Engineer: The target is endoribonuclease L-PSP from the Terrabacteria group.

Target sequence: MVAELKSVGPYSLYRWAGDLLFISGQLPINPHTGLLEEGFKDQCARSLSNIQTILEGEGLTLNDIVKLTVLVDDLEDFNEVNEVFEEVFDQPYPSRSTFEAARLPKDALIEIEAIAIKS

Starting antibody Fv, numbered sequentially along each chain: VH: QVQLKESGPGILQPSQTLSLTCSFSGFSSSSSNLAASWIRQPSGKGLEWLAHIIFEDINTYNPSLKSRLKISKDTSNNQVFLKITSVDTADTATYYCVQKLFAYWGQGTSVTVSS VL: DIVLTQSPGSLAVSLGQRATISCRASESLSSLGDNYLHWYQQKPGQPPKLLIYRASNRASGIPDRFSGSGSRTDFTLTINPVEADDVATYYCQQRYRYPYTFGAGTKLEIK

Co-folded model of the target and the binder:
């Protein structure tokens, strides 16, 4: 059983606006251990998996994502983002912004937020 | 470039646990994440998706078989596993592992549950 | 679960003629204008081989006599002209949402 994802502060885990679902940035925290995954690719995959869990709870899938914003600790990991996305997403890929943040919560290597649509 | 090889017991008895291994090779060496699926096909019949795994705690099962299935992985050895408990003759099939969203298929391993 | 109904279950087609195989989904497979329906060819003793992805796109190395069409719930695989090498069973598959499901297959034979 997958543990429940919850917000940890004064923000919603997600919000609907019409047919658009806005999903708060997901840190690569394993919901069962409360710890970050080790290594960049595992953190990237975990953040996407946390997004997928939220989507599935609302009857959506990764195929319903229109936009991803990818925040990384170090842009040298840009190609590893692409490698993980190629394994996780069917084409066509979501639109995307990827940029380096000065610092991410809990010293994470990556944080990913998503906007999805109910068709 | 990616090569997948399934292995299993070949033949087993009803009520036993079927254990399957998928071994992957030909990766670029930097990935520790092995998302994969298992598919089965009884002789002369159609294809049935069984399970998918991203992480040990992020996996999805075919609901009709969920109570008997366990998927797991050992990323350090490039392996994914599937267990099916309490097998019967209906579990006789060729079992495939697949990766890269069904782009790469293994050759399959034949499993017979003798009556 | 999304049920895929293929028809016919089998067909026999003369060399050089057109074969048409239908796949109908129990719910829409469309999101953002893309249809998450795929077609596979399987010859005896071999794993399935991808022919068409996302309803209408030919996979690498697939000749253009294979084509796919359709949207939402109704999809078609067309083989034109049929050649001897096309004797196989053809499956549709949806990857819109879990559990991923396959049609029951259509066996193509040369008459």

Analyst: Every structure and every verdict on binding here is computed, not measured.

Engineer: Is binding impaired by asparagine in place of VH Leu101 together with aspartate in place of VL Ser31?

Analyst: Yes, it is predicted to be badly impaired, and the starting design remains the current lead. Leu101 in CDR-H3 rests against target Asp90, while Ser31 in CDR-L1 hydrogen-bonds to target Asp64 and the backbone of Asn63. The variant has no reliable bound structure. An aspartate facing Asp64 could be repelled, but either change might be responsible.

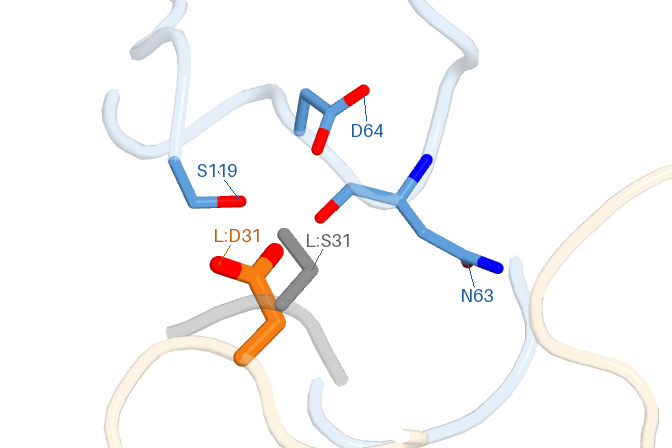
Aspartate in place of VL Ser31 near target Asn63, Asp64 and Ser119, with the old side chain gray, the new one orange and target residues blue. These views use one predicted model apiece and draw its polar contacts as dashes; some don't hold up in repeat predictions, and the text doesn't count them.

Engineer: Does aspartate in place of VH Phe55, with methionine in place of VL Leu32, leave affinity intact?

Analyst: Predicted affinity actually increases, and this becomes the current lead. Methionine in CDR-L1 keeps leucine's contacts with target Asp64, Val66 and Ile117, and its flexibility may suit that partly hydrophobic patch. In CDR-H2, aspartate gives up phenylalanine's packing on target Asp42 and Ala45 and puts like charges close together, which hardly explains a gain. However, VH Asn33 now meets target Glu87, and VH Ile54 meets target Val88. Neither change can take sole credit.

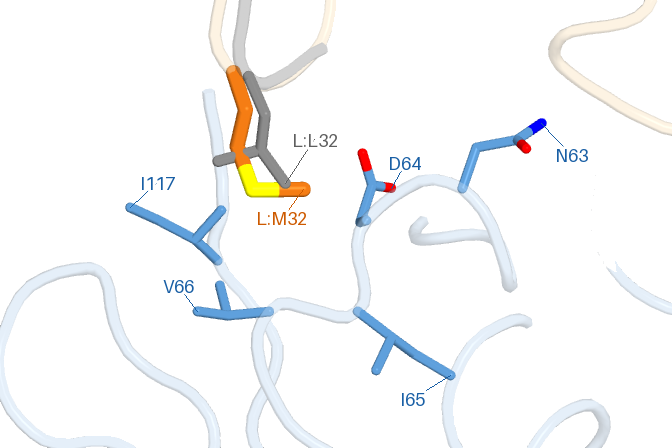
Methionine in place of VL Leu32, with target Asp64, Val66 and Ile117.

Engineer: I only have budget for variants that improve binding. Does phenylalanine in place of VH Leu34 qualify?

Analyst: It qualifies; predicted binding goes up, so it joins the current lead. This CDR-H1 leucine has no lasting target contact, and phenylalanine only grazes target Glu87. VH Asn33 loses its packing there, but VH Asp57 gains a hydrogen bond to target Asn30 and a salt bridge with Arg46. The larger ring may act indirectly, by adjusting how the loops sit.

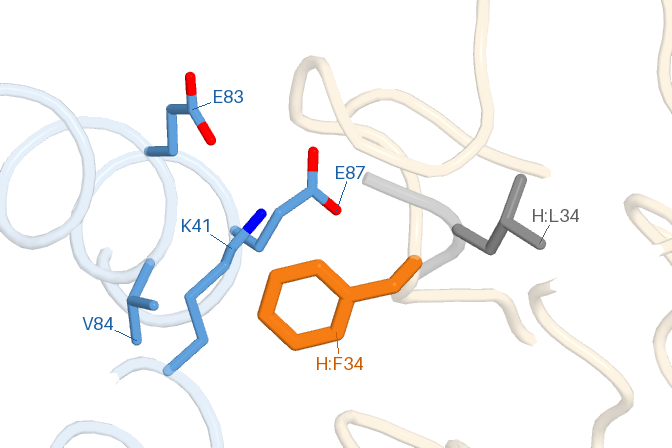
Phenylalanine in place of VH Leu34, with target Lys41, Val84 and Glu87.

Engineer: Describe the change in predicted affinity from asparagine in place of VH Ser30 and glutamate in place of VH Asp55.

Analyst: Predicted affinity falls, so neither is kept. Position 30 in CDR-H1 makes no sustained contact with either side chain. Glutamate, like aspartate, leaves a negative charge beside target Asp42, and VH Asn33 picks up packing on target Lys41. These contacts don't account for the decline.

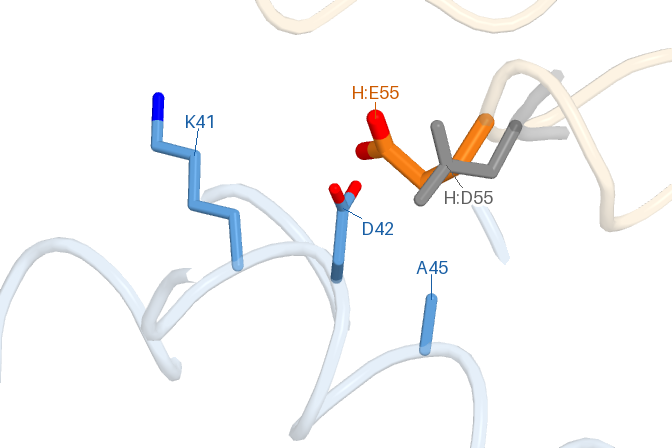
Glutamate in place of VH Asp55, with target Lys41, Asp42 and Ala45.

Engineer: Is arginine in place of VL Tyr36 tolerated without loss of affinity?

Analyst: No, much of the predicted affinity is lost, and the current lead stands. The CDR-L1 tyrosine lies against target Asn63 and Asp90. Arginine might seem a natural partner for Asp90, yet it holds no stable contact. The antibody shifts, and VH Asp57 loses its bonds to target Asn30 and Arg46. The ring probably helps seat the whole Fv.

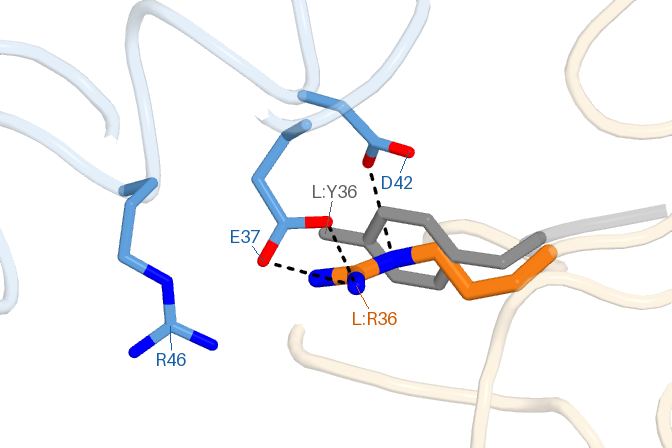
Arginine in place of VL Tyr36, with the old binder laid onto the new pose and target Glu37, Asp42 and Arg46 drawn.

Engineer: Can you tell me how binding shifts, if at all, with phenylalanine in place of VL Arg54 and histidine in place of VL Arg95?

Analyst: It shifts sharply downward in the prediction, so both arginines stay. Arg54 in CDR-L2 hydrogen-bonds to the backbone of target Gln91 and lies along Gln91 and Pro92. Arg95 in CDR-L3 forms a salt bridge with target Asp90, and its backbone bonds to target Asn63. No dependable pose emerges for the variant. Phenylalanine cannot donate a hydrogen bond and histidine is shorter and mostly neutral, so either could weaken the hold on this target loop.

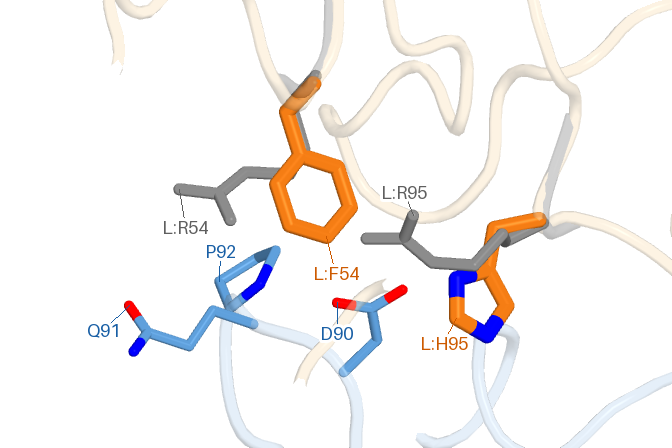
Phenylalanine in place of VL Arg54 and histidine in place of VL Arg95, laid onto the earlier pose beside target Asp90, Gln91 and Pro92.

Engineer: Is binding impaired by aspartate in place of VL Ser31 combined with phenylalanine in place of VL Met32?

Analyst: Yes, severely by prediction, and both are dropped. Serine's hydrogen bonds to target Asn63 and Asp64 and methionine's packing on Asp64, Val66 and Ile117 give way to an uncertain pose. Both designs with aspartate at 31 fare this way, which suggests charge repulsion, though a rigid ring at 32 might also fit poorly.

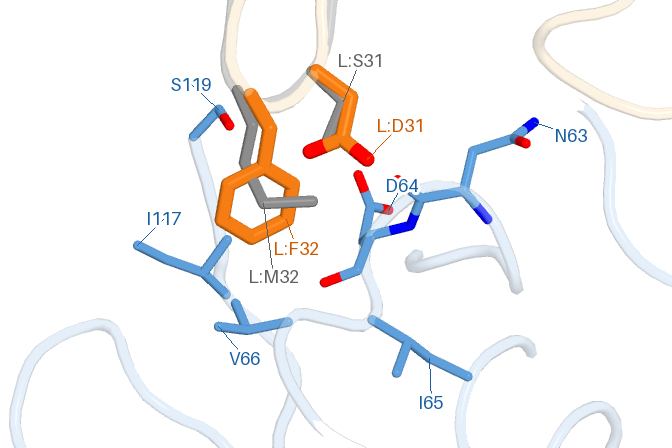
Aspartate in place of VL Ser31 and phenylalanine in place of VL Met32, laid onto the earlier pose near target Asn63, Asp64, Val66 and Ile117.

Engineer: Does leucine in place of both VH Phe34 and VL Tyr96 leave affinity intact?

Analyst: No, predicted affinity drops steeply, and the current lead holds. Phe34 only brushes target Glu87, whereas Tyr96 in CDR-L3 packs against target Thr61, Asn63 and Asp64, bonding to the first two through its backbone and also to Asp64. The variant cannot be placed with confidence. An earlier lead differs from it only in having Tyr96, which points to the loss of that ring and hydroxyl.

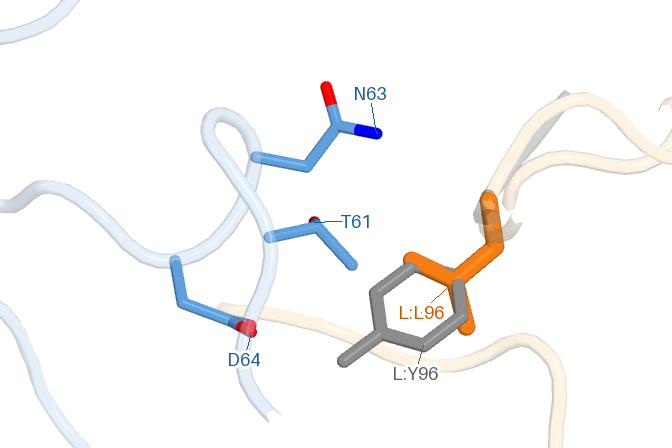
Leucine in place of VL Tyr96, laid onto the earlier pose beside target Thr61, Asn63 and Asp64.

Engineer: On my budget, does glutamine in place of VH Asp55 with threonine in place of VL Arg54 qualify as an improvement?

Analyst: It doesn't; predicted binding goes down, and neither carries forward. Glutamine removes the like-charge pairing and packs against target Asp42 and Ala45, while VH Asn33 reaches target Lys41. But the short threonine scarcely reaches target Gln91 and Pro92, and arginine's bond to the Gln91 backbone is gone. That loss plausibly outweighs any benefit, though the changes aren't separated.

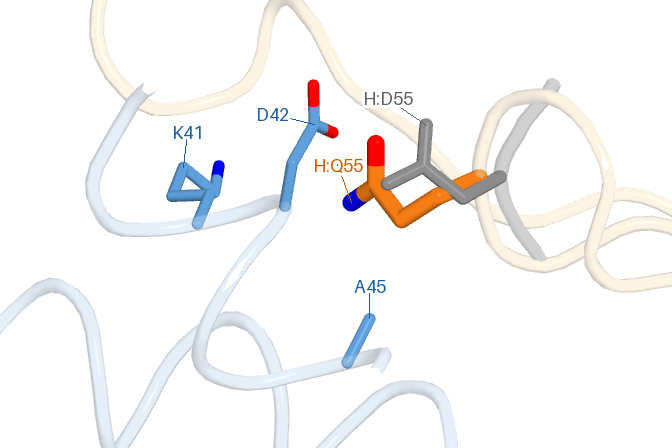
Glutamine in place of VH Asp55, with target Lys41, Asp42 and Ala45.

Engineer: Describe what asparagine in place of VL Arg97 does to predicted affinity.

Analyst: Predicted affinity falls a long way, so arginine stays. From CDR-L3, it hydrogen-bonds to the backbone of target Gly59 and leans on Thr61. With asparagine, there is no trustworthy pose. This single change shows that the position matters, probably because a short amide cannot span the same distance.

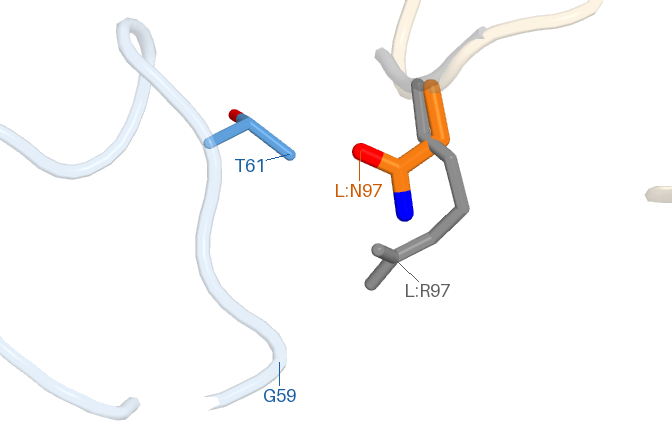
Asparagine in place of VL Arg97, laid onto the earlier pose near target Gly59 and Thr61.

Engineer: Is isoleucine in place of VH Ser31, alongside asparagine in place of VL Arg97, tolerated without loss of affinity?

Analyst: No, the predicted loss is large, and the current lead is unchanged. VH Ser31 in CDR-H1 has no regular target contact, Arg97's link to target Gly59 and Thr61 is again removed, and the pose is again unresolved. Asparagine alone does as much, so all we learn about isoleucine is that it offers no rescue.

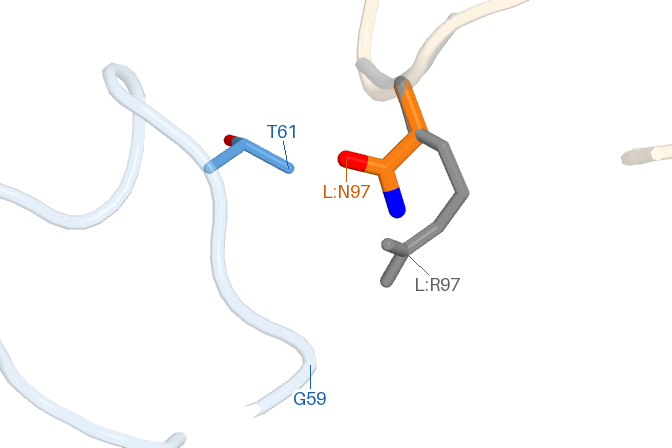
Asparagine in place of VL Arg97 in this double variant, laid onto the earlier pose with target Gly59 and Thr61.

Engineer: How does binding shift, if at all, with leucine in place of VH Ile58 and serine in place of VH Leu101?

Analyst: The prediction shifts downward, so neither is adopted. Ile58 in CDR-H2 covers Ala45, Arg46 and Ser49 on a target helix; leucine, branched differently, misses Arg46. Serine loses Leu101's contact with target Asp90, and VH Asp57 loses its bond to target Asn30. VH Ile54 and Lys100 gain packing on target Glu87, and Lys100 bonds to the Glu86 backbone, but apparently this doesn't compensate.

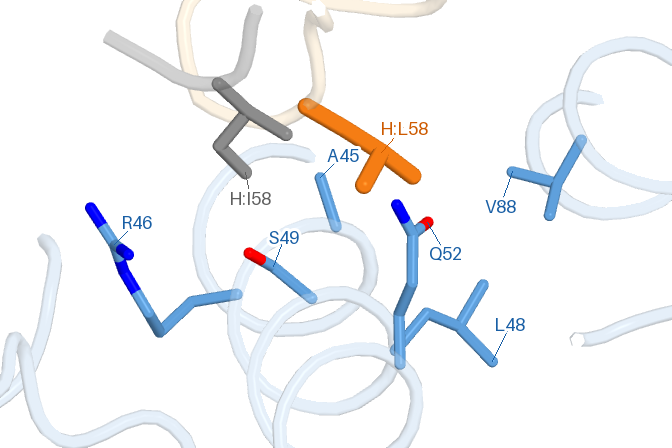
Leucine in place of VH Ile58, with target Ala45, Arg46 and Ser49.

Engineer: Is binding impaired by tyrosine in place of VL Asp34 and leucine in place of VL Tyr36?

Analyst: Yes, predicted binding is greatly impaired, and both are discarded. In CDR-L1, Asp34 sits against target Pro92, and Tyr36 against target Asn63 and Asp90. The variant finds no convincing pose. As with arginine at 36, losing the ring may be the problem, although added bulk at 34 could also interfere.

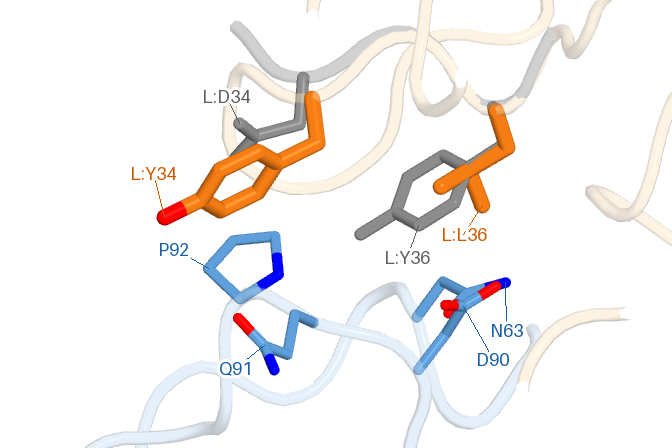
Tyrosine in place of VL Asp34 and leucine in place of VL Tyr36, laid onto the earlier pose near target Asn63, Asp90 and Pro92.

Engineer: Does lysine in place of VL Met32 leave affinity intact?

Analyst: No, predicted affinity plunges, so methionine stays. Its packing on target Asp64, Val66 and Ile117 is replaced by no well-defined pose. Although lysine could in principle pair with Asp64, burying a charge against valine and isoleucine is likely costly. Leucine and methionine both avoid that cost.

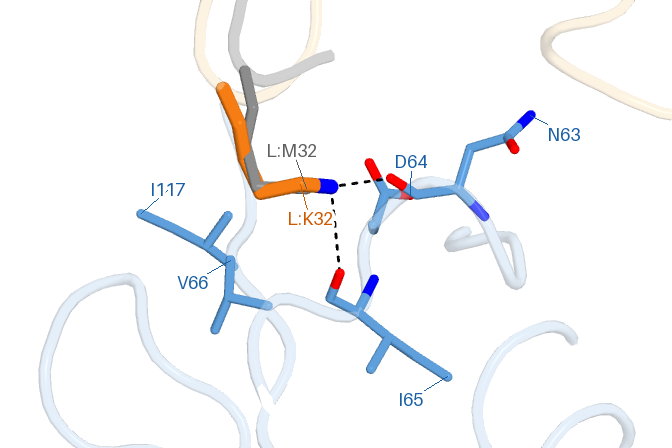
Lysine in place of VL Met32, with target Asp64, Val66 and Ile117.

Engineer: Does leucine in place of VH Asn33 with histidine in place of VH Leu101 qualify for my improvements-only budget?

Analyst: It qualifies; predicted binding rises, and this becomes the current lead. Where asparagine just skims target Glu87, leucine nestles against Lys41, Val84 and Glu87. Histidine keeps the contact with target Asp90, adds packing on Phe89, and hydrogen-bonds to the backbones of Glu86 and Phe89. Nonpolar bulk at 33 and a polar ring at 101 both look helpful, but their shares are unknown.

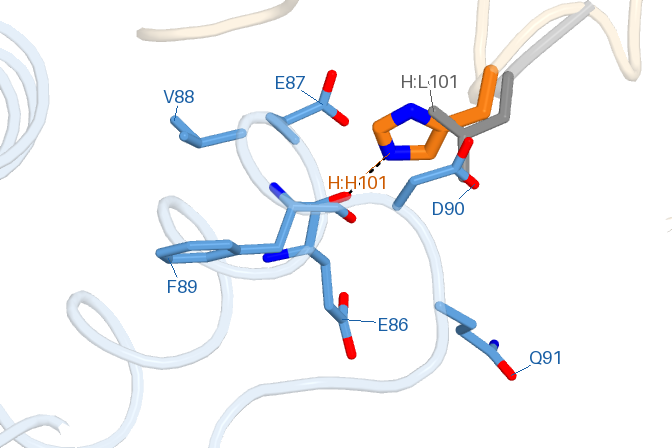
Histidine in place of VH Leu101, with target Glu86, Phe89 and Asp90.

Engineer: Describe the effect on predicted affinity of serine in place of VH Leu33 and aspartate in place of VH His101.

Analyst: Predicted affinity declines, so leucine and histidine stay. Serine loses target Val84 and hardly reaches Lys41 or Glu87. Aspartate trades histidine's bonds and packing for a negative charge near target Asp90. VH Lys100 takes over the backbone bonds to target Glu86 and Phe89 and packs against Glu87, but loses its salt bridge there; VH Ala35 also loses its backbone bond to Glu87. Reduced packing and repulsion may both contribute.

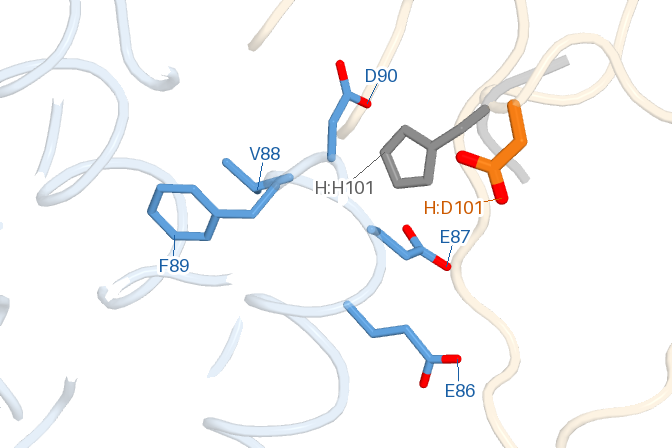
Aspartate in place of VH His101, with target Glu86, Glu87, Phe89 and Asp90.

Engineer: Is serine in place of both VH Asp55 and VH Ile58 tolerated without loss of affinity?

Analyst: No, predicted affinity is reduced, and the current lead stands. Serine at 55 removes the like charge but makes only glancing contact with target Asp42 and Ala45. At 58 it loses target Arg46 and only grazes Ala45 and Ser49. VH Asp57 gains a backbone bond to target Arg46, while VH Leu33 slips off target Glu87. Thinner coverage of the helix is a likely cause.

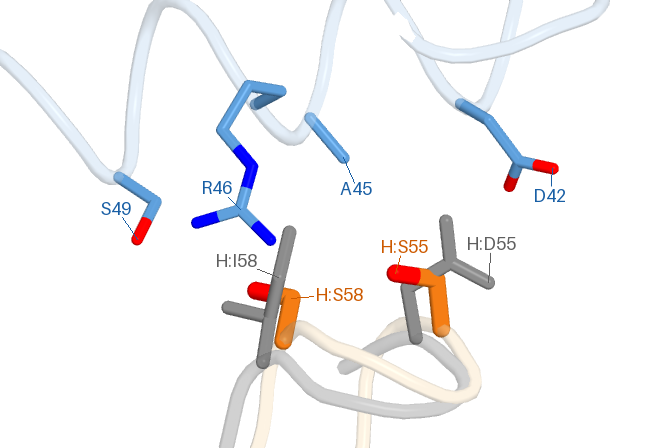
Serine in place of VH Asp55 and VH Ile58, with target Asp42, Ala45, Arg46 and Ser49.

Engineer: Which design is best overall?

Analyst: The current lead, carrying VH Leu33, Phe34, Asp55 and His101 with VL Met32. It has a confidently modelled interface and is predicted to bind far better than the start.

Its sequence: VH: QVQLKESGPGILQPSQTLSLTCSFSGFSSSSSLFAASWIRQPSGKGLEWLAHIIDEDINTYNPSLKSRLKISKDTSNNQVFLKITSVDTADTATYYCVQKHFAYWGQGTSVTVSS VL: DIVLTQSPGSLAVSLGQRATISCRASESLSSMGDNYLHWYQQKPGQPPKLLIYRASNRASGIPDRFSGSGSRTDFTLTINPVEADDVATYYCQQRYRYPYTFGAGTKLEIK

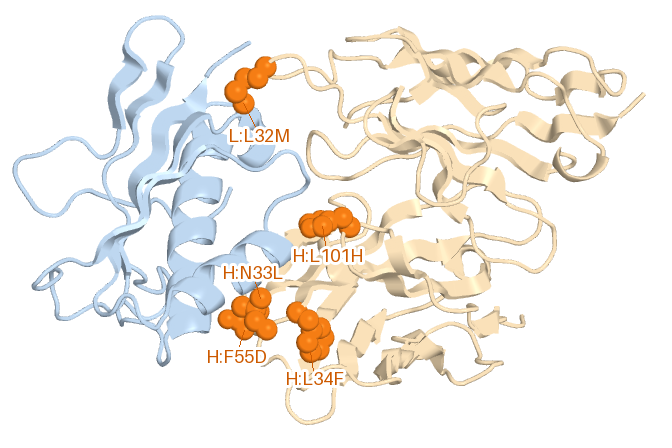
The whole final complex, with the target pale blue, the binder pale orange and side chains that differ from the start as orange spheres.

Engineer: What does this target want from a binder?

Analyst: The predictions favor preserving the VL contacts from target Gly59 to Asp64: a small hydroxyl at 31, tyrosines at 36 and 96, and a long arginine at 97. VL 32 suits methionine or leucine against target Val66 and Ile117, and VL Arg95 and Arg54 hold target Asp90 and Gln91.

In VH, they favor leucine at 33 against target Val84, histidine at 101 bonding to the target backbone, and phenylalanine at 34, probably for indirect support. Ile58 covers the target helix, while Asp57 and Lys100 pair with target Arg46 and Glu87. The preference at VH 55 remains unclear.

They argue against lysine at VL 32, losing either tyrosine ring, or shortening the arginines. More tentatively, since the evidence comes from paired changes, they disfavor acids facing target Asp64 or Asp90, and small side chains at VH 33, 58 and 101.